The target is an ABM domain-containing protein from a Mycoplasmatota bacterium, and the binder is an 85-residue minibinder.

Target sequence: MIFAKATLYQVKEEKLKGFVDYMFILTKKTRMLSNNLSFEYGFNGKDIILFERWTSLQEYENHIKTQEYSKELSTLKKMSRGVVVLYSMDTLS
Starting binder sequence: NNGKEISPKDLFELFDFLSEMQKAVESGATIEEIEEPVRKEFEEAKKKGATEDDIRSVIHMLAAMYDDAEEVVAAAMRLLEEAFN

Co-folded model of the target and the binder:
Amino acid sequence: MIFAKATLYQVKEEKLKGFVDYMFILTKKTRMLSNNLSFEYGFNGKDIILFERWTSLQEYENHIKTQEYSKELSTLKKMSRGVVVLYSMDTLS
Amino acid sequence: NNGKEISPKDLFELFDFLSEMQKAVESGATIEEIEEPVRKEFEEAKKKGATEDDIRSVIHMLAAMYDDAEEVVAAAMRLLEEAFN
């Protein structure tokens, strides 16, 4: 089953430009992974929503266990007031 | 450039490099001491296909990550101008 996740990043106002620049690079990098089916972000007001689709939950779990991912997540969090998972699910179709 | 694009991994490596320069200044290095390492790193990034805008984006990421990076950011912006002019 394809795994789908969306995350709201409540970005600190003064860090938005750097956050978006970082996310753009992260998007290009992540889309190169064979197990990533989509990775895209957009504005929700002043905040950023990231949408992800992976070939399976297990492949997503393998991705998030890496030190590289931990560093990337830490960077996004430091530029954010908060991070909210909007959905995280196996898709039935 | 000639249509070559710097990889996302290389841009993140450039960001890591600038982060280390910021940490060095926090630990007592002078701006003058970091200028040549930064200049060399920007030339290497250019050889890998970085545009001026690519490197400017990395400097903006540094400014977002570190609240007290104004001196390193200013130096990096001057050296970016040098590298592309």

The structures here are computed models, and every reported effect on binding reflects a calculated interface score, not a laboratory measurement.

Trial 1 tested the mutation Phe15Tyr in the binder's first helix. The variant ranked far worse than the starting design, which remained the template. Phe15 had rested against the target's Tyr22. With tyrosine there, the model no longer placed the binder reliably, so the new contacts cannot be read. Tyrosine keeps the aromatic ring but adds a polar hydroxyl, which probably suits this largely nonpolar contact poorly.

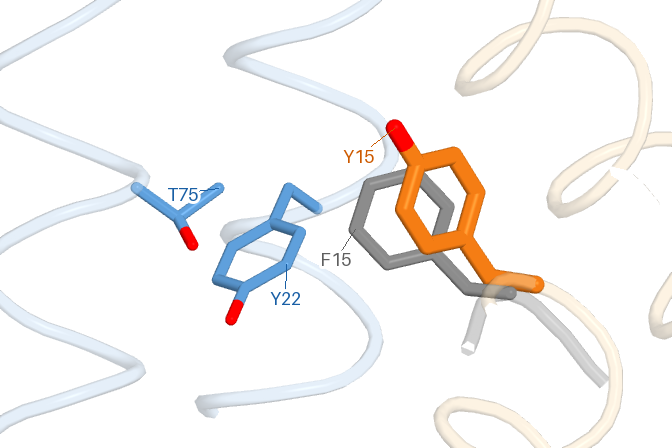
Phe15Tyr in the binder, with the old side chain in gray, the new one in orange and the target's Tyr22 and Thr75 in blue. Here and below, any dashes link polar atoms that lie close in one sampled model; only those that persist from model to model count as bonds in the text.

Trial 2 made the mutation Met65Ala, in the binder's third helix. The modelled interaction got stronger, and Ala65 was carried forward in the template. Met65 had lain against the target's Thr75 and Lys78, whereas the short alanine only grazed those residues and Met79. Meanwhile the binder's Phe15 added a contact with Thr75 to the one it had with Tyr22. A possible reason is that the smaller side chain left more room for neighboring contacts.

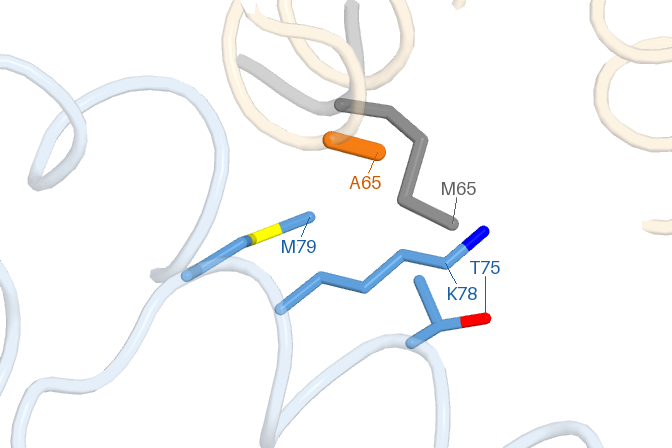
Met65Ala in the binder, beside the target's Thr75, Lys78 and Met79.

Trial 3 introduced Asp67Ser in the loop after the binder's third helix. This variant was inferior to the template by the score, and Asp67 was kept. The aspartate had formed a salt bridge with the target's Lys15, and the serine made no lasting contact with the target. Serine is polar but uncharged, so the likely cost was the loss of a negative charge facing a positive one.

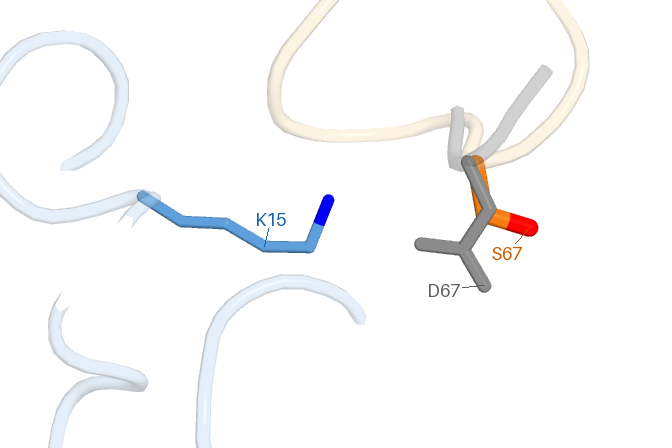
Asp67Ser in the binder, opposite the target's Lys15.

Trial 4 carried Ala64Gly, near the end of the binder's third helix. It was predicted to bind more tightly than the template, and Gly64 was kept from here on. Ala64 had touched the target's Lys15, Gly18 and Met79, and its backbone had hydrogen-bonded to Lys15. Glycine gave up the side-chain contacts but retained the backbone hydrogen bond, and the binder's His60 gained a hydrogen bond to the target's Asp21. The site may simply favor very little bulk, though the contacts alone do not prove it.

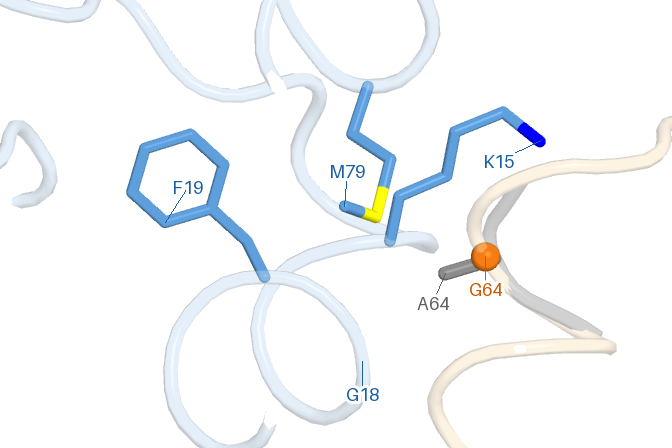
Ala64Gly in the binder, next to the target's Lys15, Gly18, Phe19 and Met79.

Trial 5 replaced the binder's loop residue Tyr66 through the mutation Tyr66Ile. The change was expected to reduce affinity severely, so the template was unchanged. Tyr66 had made only slight contact with the target's Lys15 and Lys78, and isoleucine made none that lasted. The hydrogen bond between the binder's His60 and the target's Asp21 also disappeared. Isoleucine lacks tyrosine's aromatic ring and hydroxyl, but such light contacts do not account for so large a drop.

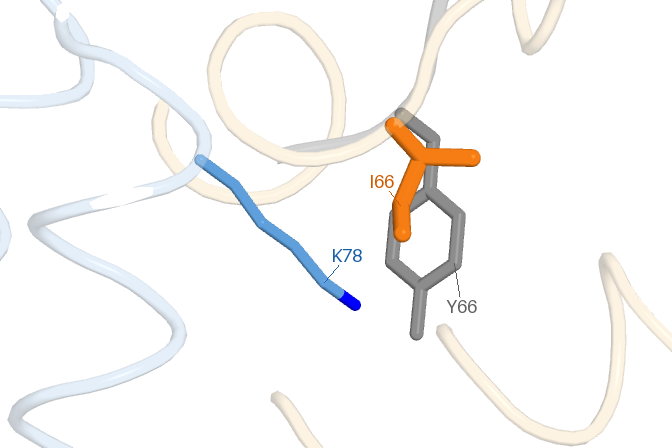
Tyr66Ile in the binder, near the target's Lys78.

Trial 6 tested Phe12Ile, in the middle of the binder's first helix. The modelled interaction got much weaker, and Phe12 stayed in the template. The phenylalanine had reached five target residues, Tyr22, Ile25, Leu26, Lys29 and Glu72, of which isoleucine kept only Ile25 and Leu26. Contacts elsewhere went too: the salt bridge from the binder's Asp16 to the target's Lys71, and the contacts of Ser57 and His60 with Asp21. Isoleucine is nonpolar but smaller and not aromatic, so it probably covered too little of this surface.

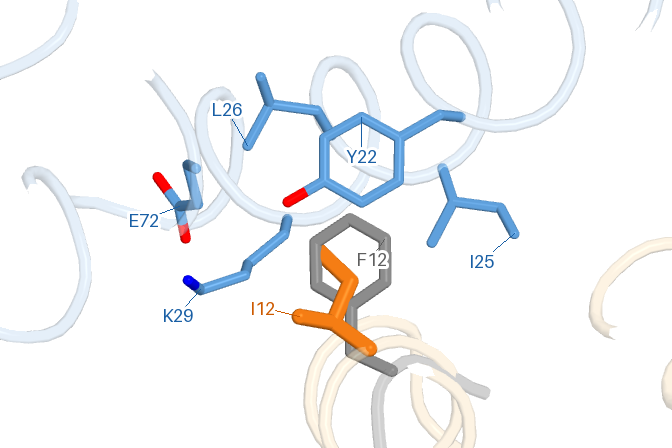
Phe12Ile in the binder, among the target's Tyr22, Ile25, Leu26, Lys29 and Glu72.

Trial 7 combined four mutations, Phe15Tyr, Gly64Ile, Ala65Trp and Tyr66Met. Together they ranked far worse than the template, and none was kept. The binder was no longer placed reliably, so individual contacts cannot be compared. Phe15Tyr had already done badly alone. Isoleucine and tryptophan also put bulk at two positions where smaller residues had just scored better, which may have added to the harm, but the trial cannot divide the blame.

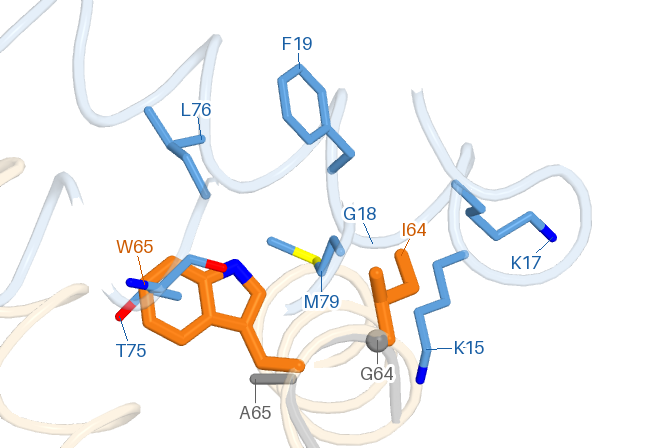
Gly64Ile and Ala65Trp, with the variant laid onto the template's pose, near the target's Lys15, Lys17, Gly18, Phe19, Thr75, Leu76 and Met79.

Trial 8 made the mutation Asp10Glu in the binder's first helix. Its predicted binding was about level with the template's, and the aspartate was retained. Neither residue had a lasting contact with the target. The mutation also preserved the negative charge, merely lengthening the side chain, so a neutral result is what one would expect away from the interface.

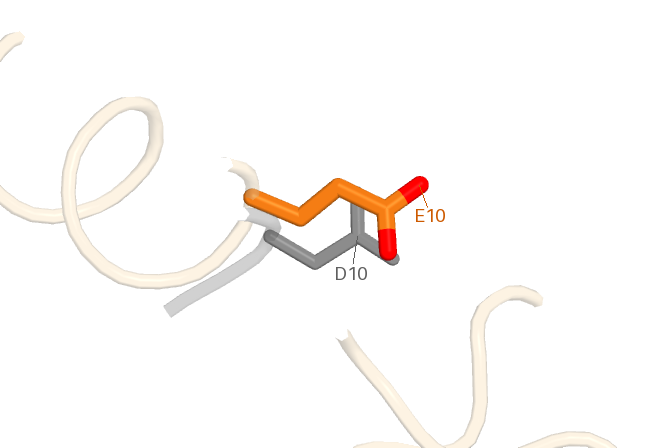
Asp10Glu in the binder, with no target residue close enough to be drawn.

Trial 9 brought together Glu5Asp, Phe12Leu, Phe15Tyr and Asp67Gln. The set was far inferior to the template by the score and was discarded. In the template, Glu5 and Asp67 formed salt bridges with the target's Lys28 and Lys15, while Phe12 and Phe15 supplied aromatic contacts. The variant had no dependable placement in which to trace their fates. Phe15Tyr was damaging by itself, and the other three changes may or may not have contributed.

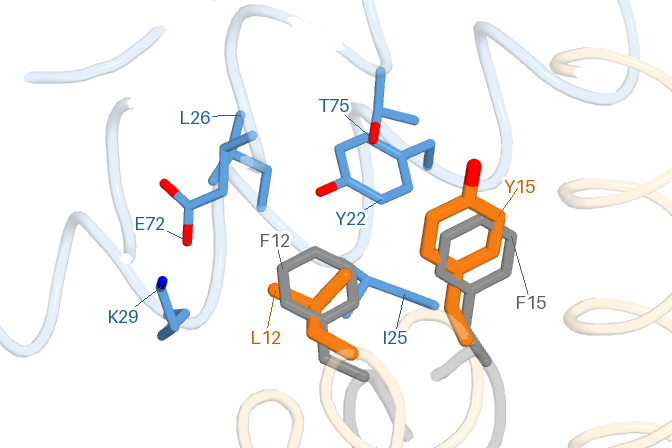
Phe12Leu and Phe15Tyr in the binder, near the target's Tyr22, Ile25, Leu26, Lys29, Glu72 and Thr75.

Trial 10 tested Thr30Ser, in a loop of the binder after the first helix. It ranked about equal to the template, which was left as it was. Neither threonine nor serine had a steady contact with the target. Both are small and carry a hydroxyl, so little would be expected to change at a position this far from the interface.

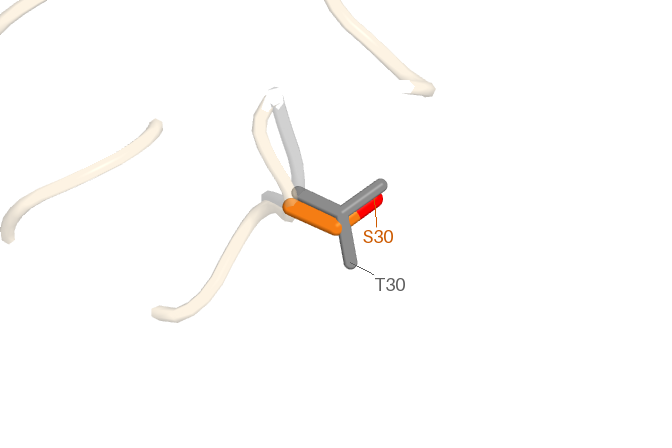
Thr30Ser in the binder, with no target residue near enough to be drawn.

Trial 11 carried Met61Leu, in the binder's third helix. The mutation was expected to reduce affinity greatly, and Met61 was retained. In the template this methionine lay against the target's Asp21, Tyr22 and Ile25. The leucine variant was not placed with confidence, so its contacts are unknown. Both side chains are nonpolar, which means that hydrophobicity alone does not satisfy the site; methionine's longer, unbranched shape may matter.

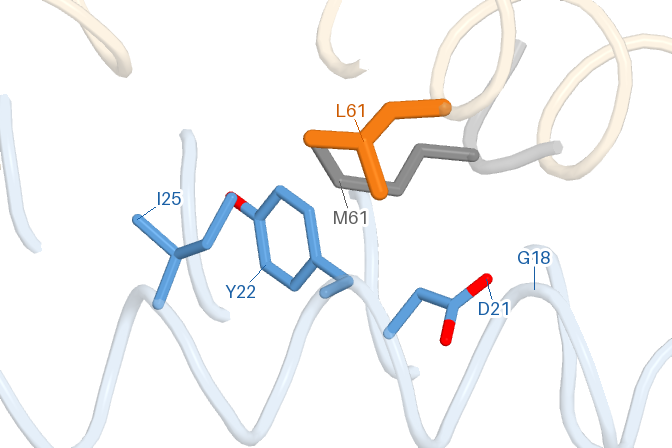
Met61Leu in the binder, beside the target's Gly18, Asp21, Tyr22 and Ile25.

Trial 12 made the mutation Lys23Glu in the binder's first helix. The modelled interaction was essentially unchanged, and the template kept its lysine. The mutation reversed a charge, yet neither side chain had a lasting contact with the target. At this distance, the change of sign probably had little to act on.

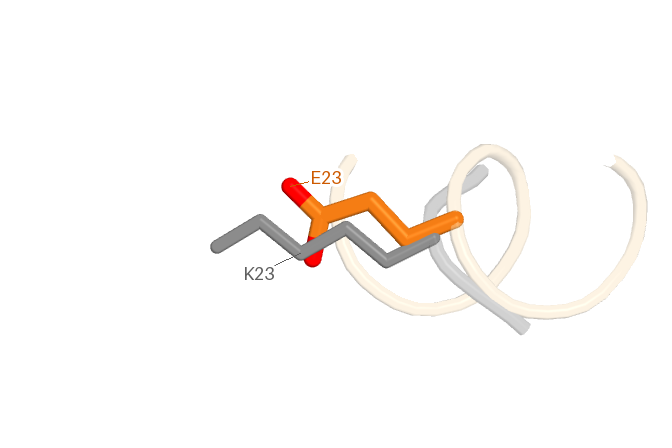
Lys23Glu in the binder, with no target residue close enough to be drawn.

Trial 13 joined Glu5Ala, Phe12Tyr, Ser57Asn and Tyr66Arg. The combination was predicted to bind far more weakly than the template, and all four mutations were dropped. It removed the charge that had paired with the target's Lys28, added a hydroxyl at position 12, enlarged the residue facing Asp21 and replaced an aromatic ring with a positive chain near Lys15 and Lys78. Any of these could have hurt, but without a reliable placement the result cannot be assigned to one.

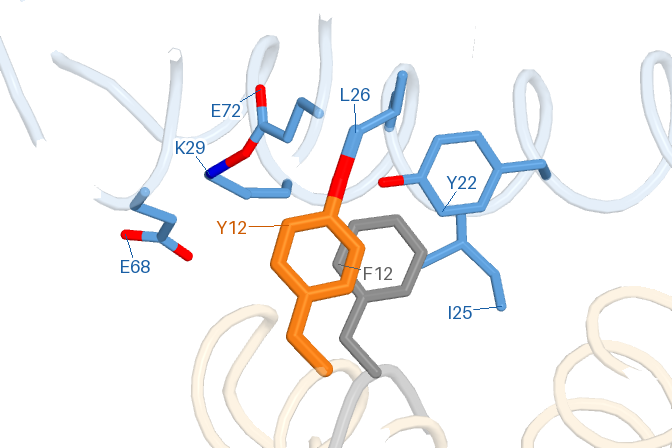
Phe12Tyr in the binder, near the target's Tyr22, Ile25, Leu26, Lys29, Glu68 and Glu72.

Trial 14 tested Ser57Glu, in the binder's third helix. It ranked far worse than the template, and the serine stayed. Ser57 had rested against the target's Asp21, while the glutamate variant had no trustworthy placement. Glutamate is larger and negatively charged, so repulsion from the negative Asp21 is a plausible cause.

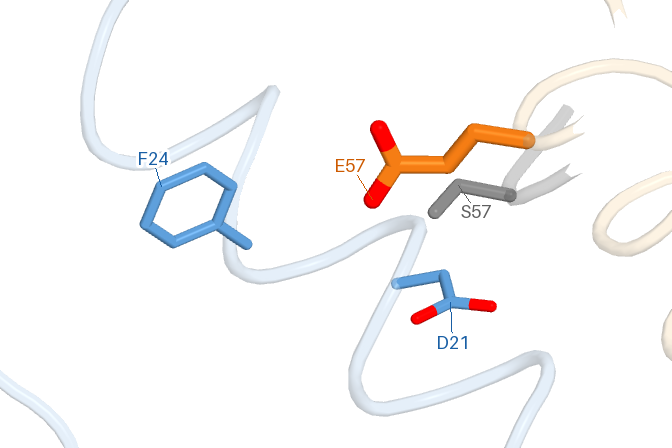
Ser57Glu in the binder, facing the target's Asp21 and Phe24.

Trial 15 combined Leu11Phe, Ser57Thr, Met61Leu and Asp67Gln. The modelled interaction got much weaker, and the template was not altered. Leu11 had touched the target's Ile25, Ser57 had touched Asp21, and Asp67 had paired with Lys15, but the variant's own contacts could not be read with confidence. Met61Leu had been just as harmful alone, so the set says little about the other three.

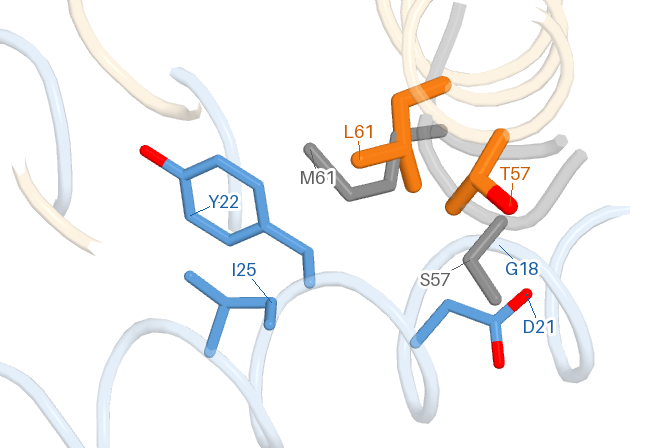
Ser57Thr and Met61Leu in the binder, near the target's Gly18, Asp21, Tyr22 and Ile25.

Trial 16 made the mutation Gly64Gln in the binder's third helix. The variant was inferior to the template by the score, and Gly64 was kept. Glutamine nevertheless gained contacts: its backbone still hydrogen-bonded to the target's Lys15, its side chain hydrogen-bonded to the backbone of Gly18, and it lay against both residues. The binder's Tyr66 also settled against Lys78. In exchange, Asp16 lost its salt bridge with Lys71, and Ser57 and His60 lost their contacts with Asp21. The added bulk may have cost more across the interface than it gained locally.

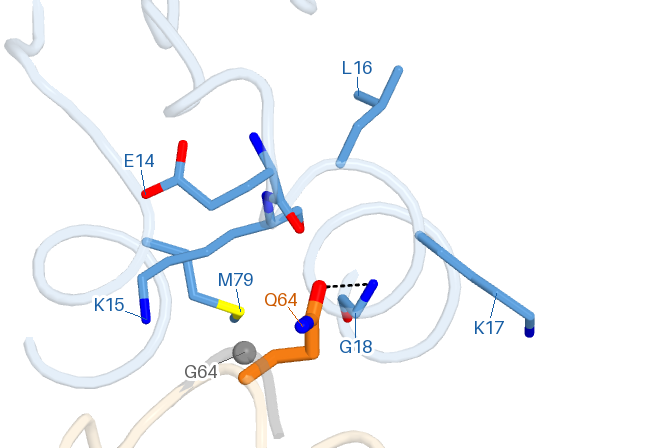
Gly64Gln in the binder, near the target's Glu14, Lys15, Leu16, Lys17, Gly18 and Met79.

Trial 17 brought together Lys23Glu, Thr30Ser, Asp54Glu and Ala83Leu. The set was expected to enhance affinity, and all four mutations entered the template. None of these positions, before or after, had a steady contact with the target. The one gain recorded was a hydrogen bond from the binder's Ser57 to the target's Asp21. Lys23Glu and Thr30Ser had each been neutral alone, while Asp54Glu and Ala83Leu were not tested separately. The benefit therefore belongs to the set, and the contacts do not show how it arose.

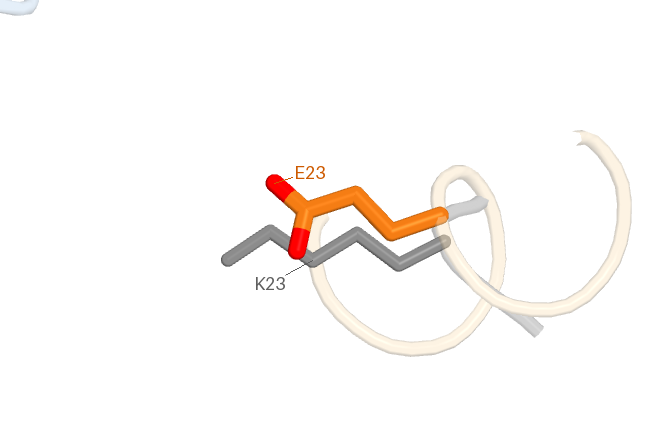
Lys23Glu in the binder, with no target residue near enough to be drawn.

Trial 18 combined Leu11Tyr, Ser57Gly, Met61Leu and Gly64Glu. It ranked far worse than the template, and none of the four was adopted. Tyr11 still touched the target's Ile25, and Glu64 kept the backbone hydrogen bond to Lys15 while touching Gly18. But Gly57 lost all lasting contact with Asp21, and Leu61 touched Gly18 and Tyr22 in place of Asp21, Tyr22 and Ile25. The Asp16 salt bridge with Lys71 was lost as well, as were contacts from Pro8 to Met32 and from His60 to Lys17. Met61Leu had been harmful alone; the shares of the others remain unknown.

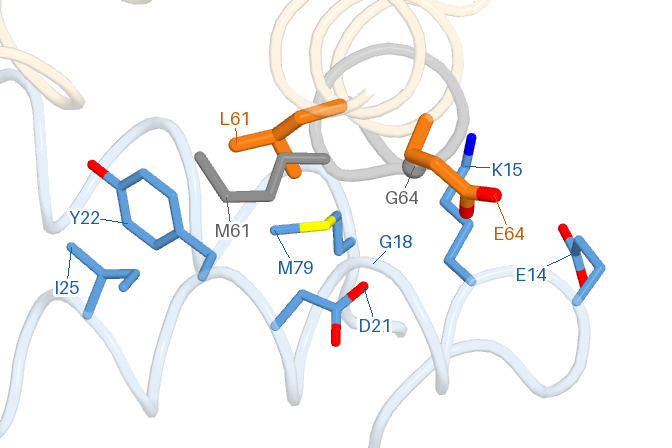
Met61Leu and Gly64Glu in the binder, near the target's Glu14, Lys15, Gly18, Asp21, Tyr22, Ile25 and Met79.

The best design was therefore the one from trial 17, which combined Met65Ala, Ala64Gly, Lys23Glu, Thr30Ser, Asp54Glu and Ala83Leu. It ranked far better than the starting design, and its interface was modelled with confidence.

Final binder sequence: NNGKEISPKDLFELFDFLSEMQEAVESGASIEEIEEPVRKEFEEAKKKGATEDEIRSVIHMLAGAYDDAEEVVAAAMRLLEELFN

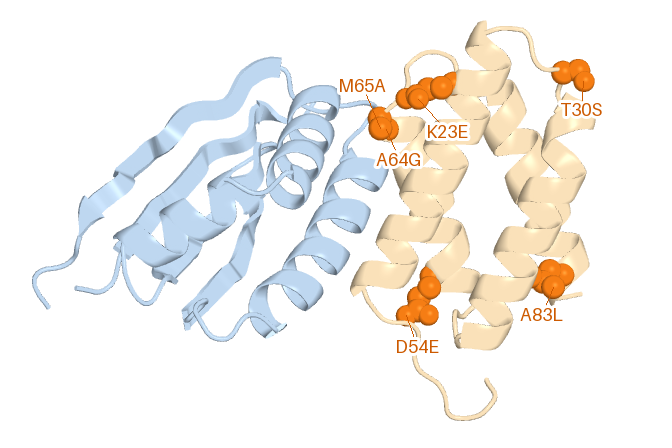
The whole final complex, with the target in pale blue, the binder in pale orange and the side chains that differ from the start shown as orange spheres.

For this target, the predictions favor a binder whose first helix presents aromatic, nonpolar side chains to the surface around Tyr22, Ile25 and Leu26. Phenylalanine is the best choice tested at positions 12 and 15. Isoleucine at 12 and tyrosine at 15 each did great harm alone; leucine and tyrosine at 12 appeared only in failed combinations, so their own effects are less certain. In the third helix, Met61 should stay methionine, since even leucine was heavily penalized.

The target's charged residues call for matching partners. An aspartate at 67 suits Lys15, and an uncharged serine there scored worse. Asp16 pairs with Lys71 in the final model, though it was never mutated. Near Asp21, the small, polar Ser57 is favored and a negative glutamate is to be avoided; His60 also hydrogen-bonds to Asp21 but was not tested.

Where the end of the third helix meets the target, small residues are preferred: glycine at 64, whose backbone reaches Lys15, and alanine at 65. Glutamine at 64 shows that extra local contacts need not improve the whole interface. Tyr66 is best left alone, because isoleucine was strongly disfavored there for reasons the contacts do not make clear. Away from the interface, single conservative changes at 10 and 30, and even a charge reversal at 23, made little difference. The gain from the four distant mutations together is best treated as a property of the set.